Biochemist: The target is ParE, the toxin of a betaproteobacterial parDE type II toxin-antitoxin system. Its sequence is: MAISTTDLLQRAIAFHLRKPGAQQPAADLSGPATAGGFDYIVLRNLGGVLAVYHVMTHSRTLKRLRRWPKAVE

The starting binder is an antibody Fv: VH: QVQLVQSGAEVKKPGSSVKVSCKASGGDYRGALISWVRQAPGQGLEYLGWIYLNPDLKKYNEKFKGRVTITADKSTSTAYMELSSLRSEDTAVYYCARTSFRKKNITAFAYWGQGTMVTVSS VL: DVVMTQSPLSLPVTLGQPASISCRSSQSVTDGDGYFYLYWFQQRPGQSPRRLIYKGSERDSGVPDRFSGSGSGTDFTLKISRVEAEDVGVYYCMQSLQSPKTFGQGTKLEIK

How does it sit on the toxin?

Structural biologist: All structures and binding effects here are computed, not measured. H: and L: mark the antibody's heavy and light chains, each numbered sequentially, and target residues have no prefix.

In the heavy chain, H:Y52 lies along S30 to P32, H:P55 rests on T5 and P32, and H:R30 hydrogen-bonds to the backbone of A71 and E73. H:F101 and H:I106 cover L29 and R44. In the light chain, L:Y35, L:Y37 and L:K55 gather around L46, and L:K101 forms a salt bridge with D28. This design is our first reference, and any variant that beats the reference replaces it.

Biochemist: What does L:S96->K do in CDR-L3?

Structural biologist: It is predicted to impair binding severely. The serine only grazes D28. Lysine might seem a natural partner for that acid, but the variant has no reliable pose, so contacts cannot explain the result.

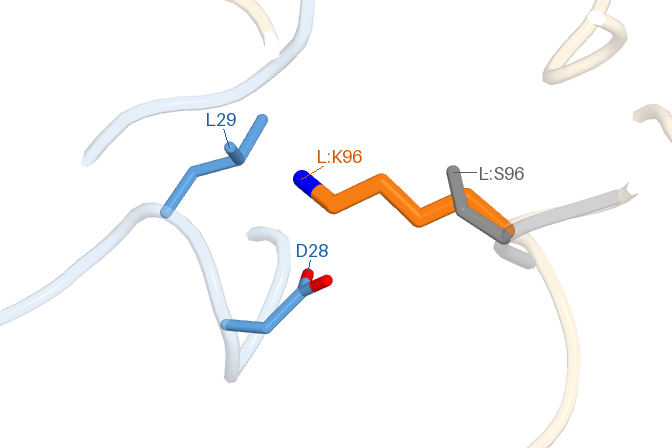
L:S96->K laid onto the reference pose near D28 and L29, with the old side chain gray, the new one orange and target residues blue. Only one of the repeated predictions is pictured each time, with dashes for its possible hydrogen bonds; some don't hold up in repeat predictions, and the text doesn't count them.

Biochemist: And H:G31->N together with H:P55->F?

Structural biologist: Predicted affinity is much higher, and this becomes the reference. In CDR-H1, where glycine has no lasting contact, asparagine rests against A33 and hydrogen-bonds to the T34 backbone. In CDR-H2, phenylalanine gives up proline's contact with T5 and spans P32, A33 and T34. H:R30 loses its bond to E73. Fuller coverage of this target strand probably explains the gain, though neither edit can be credited alone.

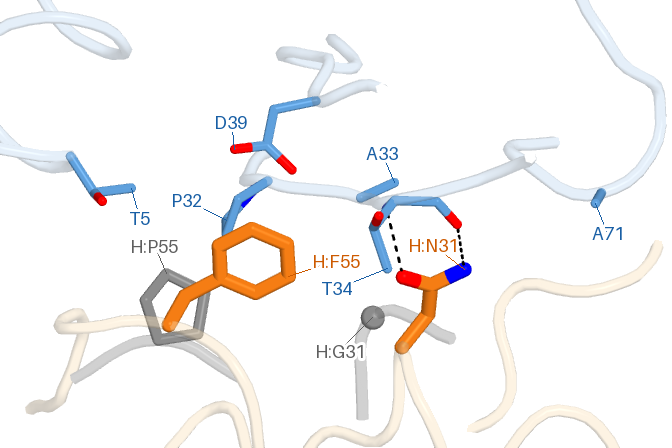
H:P55->F and H:G31->N, with T5, P32, A33 and T34.

Biochemist: What about H:F55->G with H:F101->V?

Structural biologist: Predicted affinity is much lower. The edits remove the ring lying on P32 to T34 and the ring against L29 and R44. Lost hydrophobic packing is a plausible cause, but no dependable pose emerges and the effects cannot be separated.

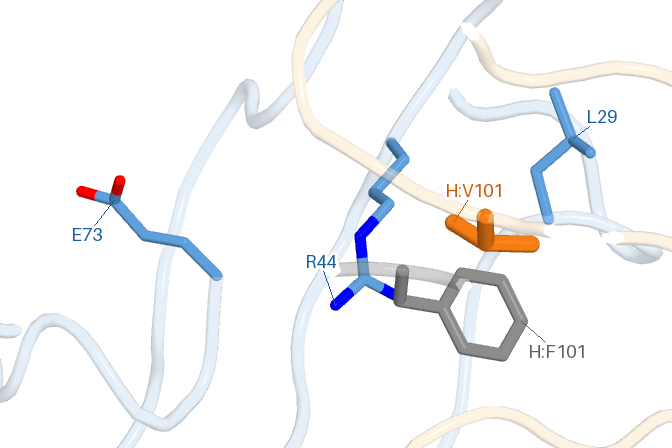
H:F101->V, with L29, R44 and E73.

Biochemist: How does H:D56->K with H:I106->R fare?

Structural biologist: The pair is predicted to impair binding. Aspartate hydrogen-bonds to T5, which lysine merely brushes. Isoleucine sits against L29 and R44, whereas arginine finds no stable partner. The missing bond could matter, as could positive charge brought toward R44.

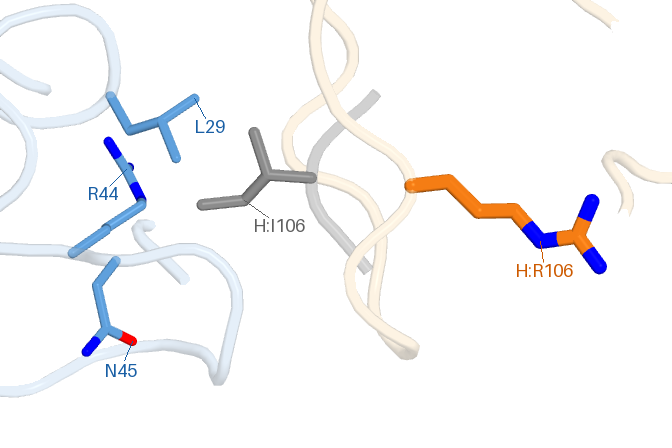
H:I106->R, with L29, R44 and N45.

Biochemist: And H:F55->M?

Structural biologist: Predicted affinity is lower. Methionine keeps P32 but loses A33 and T34, and a new contact between H:Y52 and the target's G31 does not compensate. A broad, flat ring seems to cover this strand better than a flexible chain.

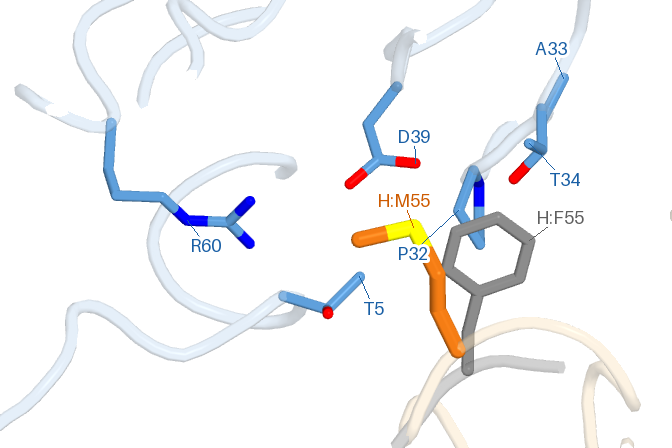
H:F55->M, with target residues including P32, A33 and T34.

Biochemist: What happens with H:L33->Q?

Structural biologist: It is predicted to improve binding and is carried forward. Leucine hardly reaches D28, while glutamine hydrogen-bonds to its backbone. H:W50 now also lies against D28 and hydrogen-bonds to it, and H:K59 adds a salt bridge. A polar neighbour apparently lets a network form around the aspartate.

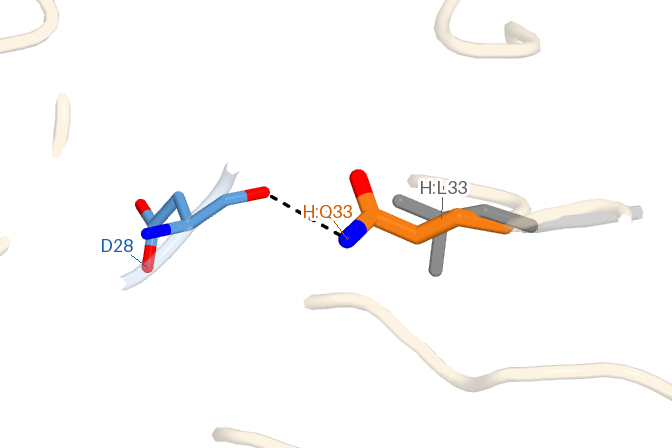
H:L33->Q, with D28.

Biochemist: And H:T107->G in CDR-H3?

Structural biologist: Predicted affinity is higher, making this the reference. Threonine skims L46, glycine skims L29 and L46, and H:I106 loses contact with R44 and G48. These contacts do not explain the gain. Perhaps glycine, with no side chain and a freer backbone, lets the loop settle more comfortably.

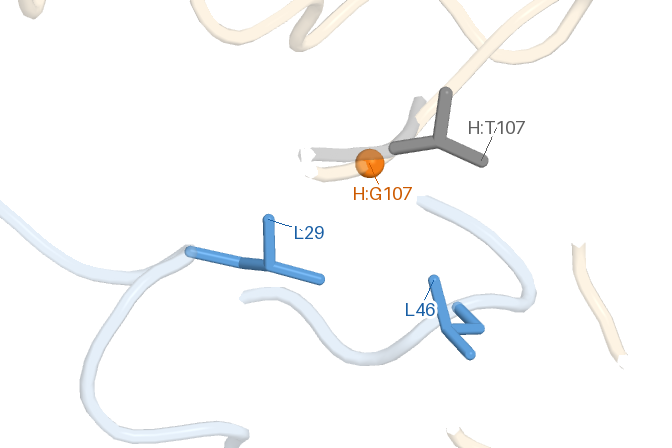
H:T107->G, with L29 and L46.

Biochemist: What about H:N54->S with H:T99->E?

Structural biologist: Predicted affinity is about the same, so the reference stays. Serine drops asparagine's faint contact with T34, while glutamate lies more fully against L29 than threonine does. The effects may both be small, or they may cancel.

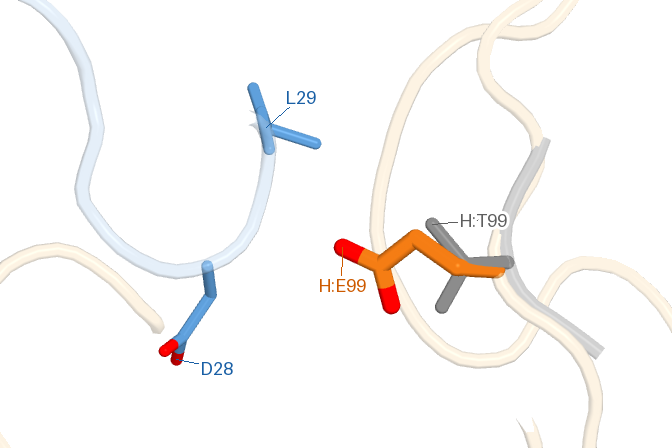
H:T99->E, with D28 and L29.

Biochemist: How does H:N31->R fare?

Structural biologist: It is predicted to impair binding. Arginine keeps A33, leans on V72 and hydrogen-bonds to the backbone from A71 to E73, while H:R30 gains contact with A71. However, the T34 backbone bond disappears, and the new positive charge sits close to R44. Those costs probably outweigh the added contacts.

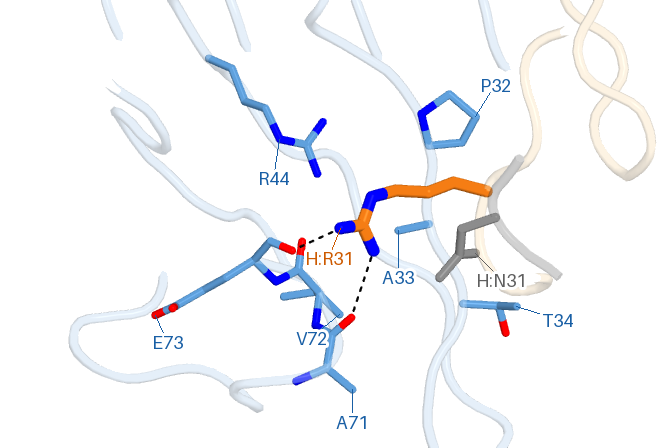
H:N31->R, with A33, T34, R44 and A71 to E73.

Biochemist: What does H:I106->G do?

Structural biologist: Predicted binding is essentially unchanged. Isoleucine rests on L29 and L46 in the reference, and glycine retains only a light touch on L46. That packing seems to contribute little overall.

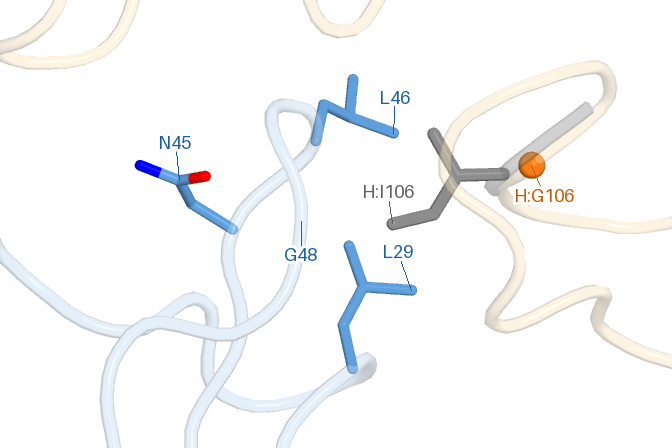
H:I106->G, with L29, N45, L46 and G48.

Biochemist: And H:I106->P?

Structural biologist: Predicted affinity again holds level. Proline keeps L46 and loses L29. The position appears to accept both flexible and constrained residues, and the reference retains isoleucine.

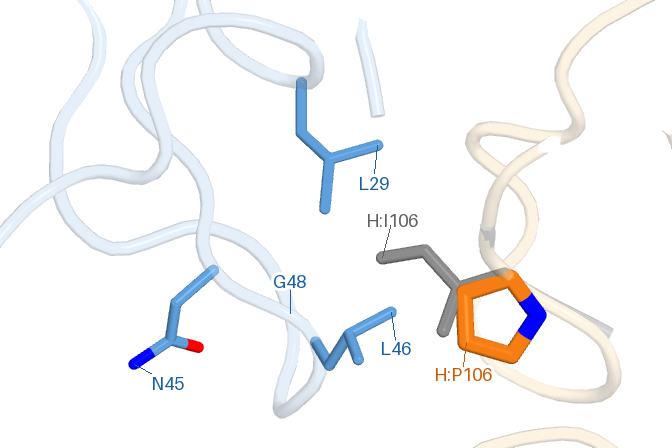
H:I106->P, with L29, N45, L46 and G48.

Biochemist: What about H:G107->Y?

Structural biologist: It is predicted to impair binding greatly. Glycine lightly touches L29 and L46, but tyrosine makes no consistent contact. H:K104 now meets E73 and H:I106 meets R44, while H:W50 loses its hydrogen bond to D28 and H:L57 leaves P32. With glycine ahead of threonine and tyrosine far behind glycine, bulk here likely disturbs how the antibody sits.

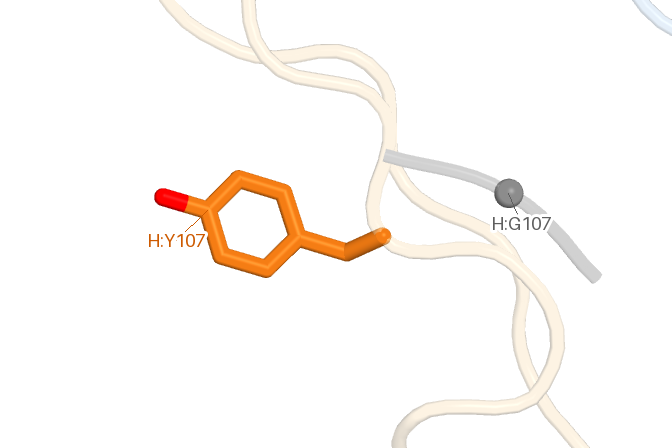
H:G107->Y, with the old binder laid onto the new pose and no target residue near enough to draw.

Biochemist: What happens with L:D31->Y in CDR-L1?

Structural biologist: Predicted affinity hardly moves, and the edit is not kept. Aspartate has no regular partner, whereas tyrosine lies against Q24 and A26. Extra contact with this target loop brings no evident benefit.

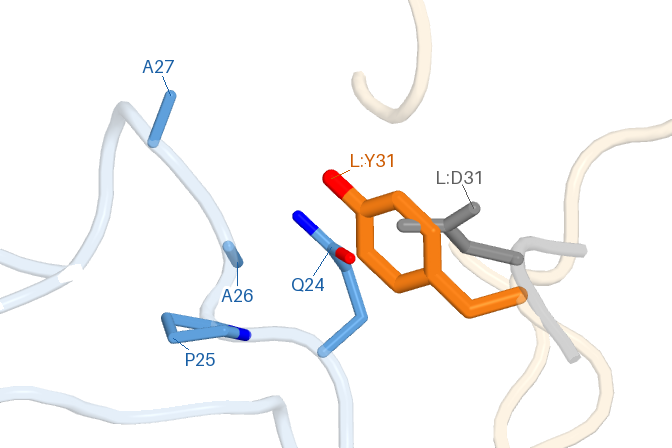
L:D31->Y, with Q24, P25, A26 and A27.

Biochemist: And H:I106->P combined with L:Y35->N?

Structural biologist: Predicted binding is comparable to the reference. Proline again keeps only L46. Tyrosine spans N45, L46 and G47, while asparagine meets just L46, and H:L57 loses P32. The interface seems to tolerate this smaller footprint.

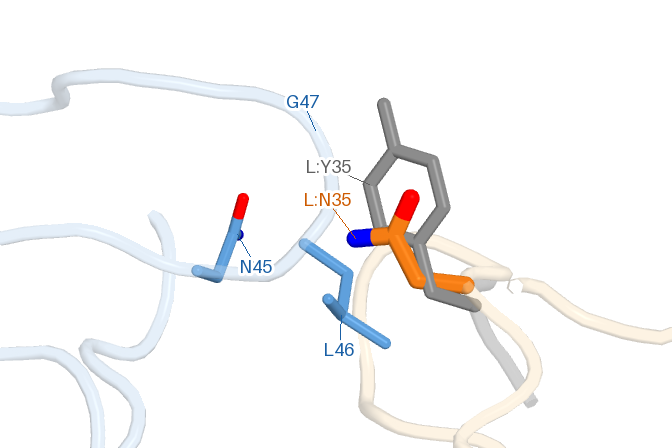
L:Y35->N in the combined variant, with N45, L46 and G47.

Biochemist: What does L:Y35->N do alone?

Structural biologist: It too leaves predicted affinity about the same. Asparagine retains L46 and loses N45 and G47, while L:D33 gains a hydrogen bond to Q23. The ring appears dispensable, although the new bond may offset its loss.

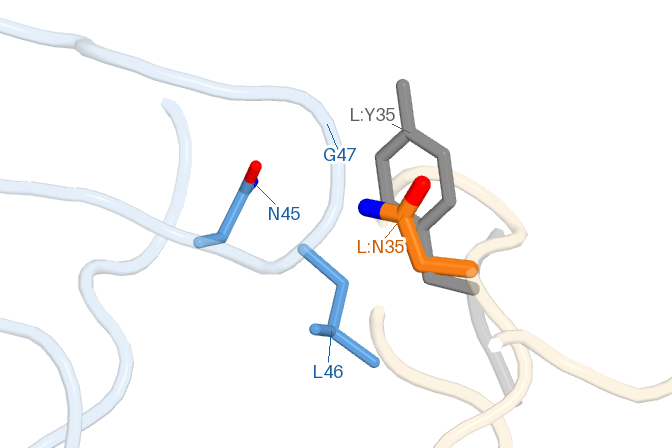
L:Y35->N, with N45, L46 and G47.

Biochemist: Which design comes out best overall?

Structural biologist: The one carrying H:G31->N, H:L33->Q, H:P55->F and H:T107->G. Its predicted affinity is much higher than the start's, and its interface is modelled with confidence. Its sequence is: VH: QVQLVQSGAEVKKPGSSVKVSCKASGGDYRNAQISWVRQAPGQGLEYLGWIYLNFDLKKYNEKFKGRVTITADKSTSTAYMELSSLRSEDTAVYYCARTSFRKKNIGAFAYWGQGTMVTVSS VL: DVVMTQSPLSLPVTLGQPASISCRSSQSVTDGDGYFYLYWFQQRPGQSPRRLIYKGSERDSGVPDRFSGSGSGTDFTLKISRVEAEDVGVYYCMQSLQSPKTFGQGTKLEIK

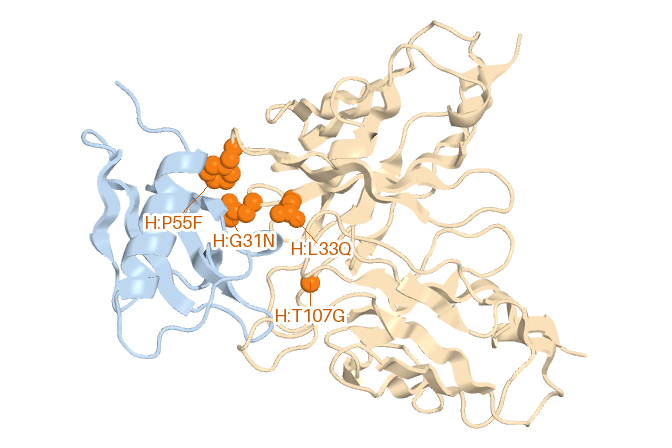
The whole final complex, with the target pale blue, the binder pale orange and side chains that differ from the start as orange spheres.

Biochemist: So what does this target want from a binder?

Structural biologist: Along the P32 to T34 strand, the predictions favor an aromatic ring at H:55 alongside a short amide at H:31 that can bond to the backbone. Around D28 they favor hydrogen-bond donors and positive charges: glutamine at H:33, supported by H:W50, H:K59 and L:K101. At H:107 they favor glycine. H:F101 covers L29 and R44, and L:Y37 and L:K55 hold L46, though no variant isolates their contributions. H:106, L:31 and L:35 allow some latitude.

They argue against bulk at H:107, lysine at L:96, arginine at H:31 near R44, and giving up the ring at H:55. They also disfavor adding positive charges at H:56 and H:106 together. Contacts alone are a poor guide, so choose side chains that suit the local shape, charge and exposed backbone.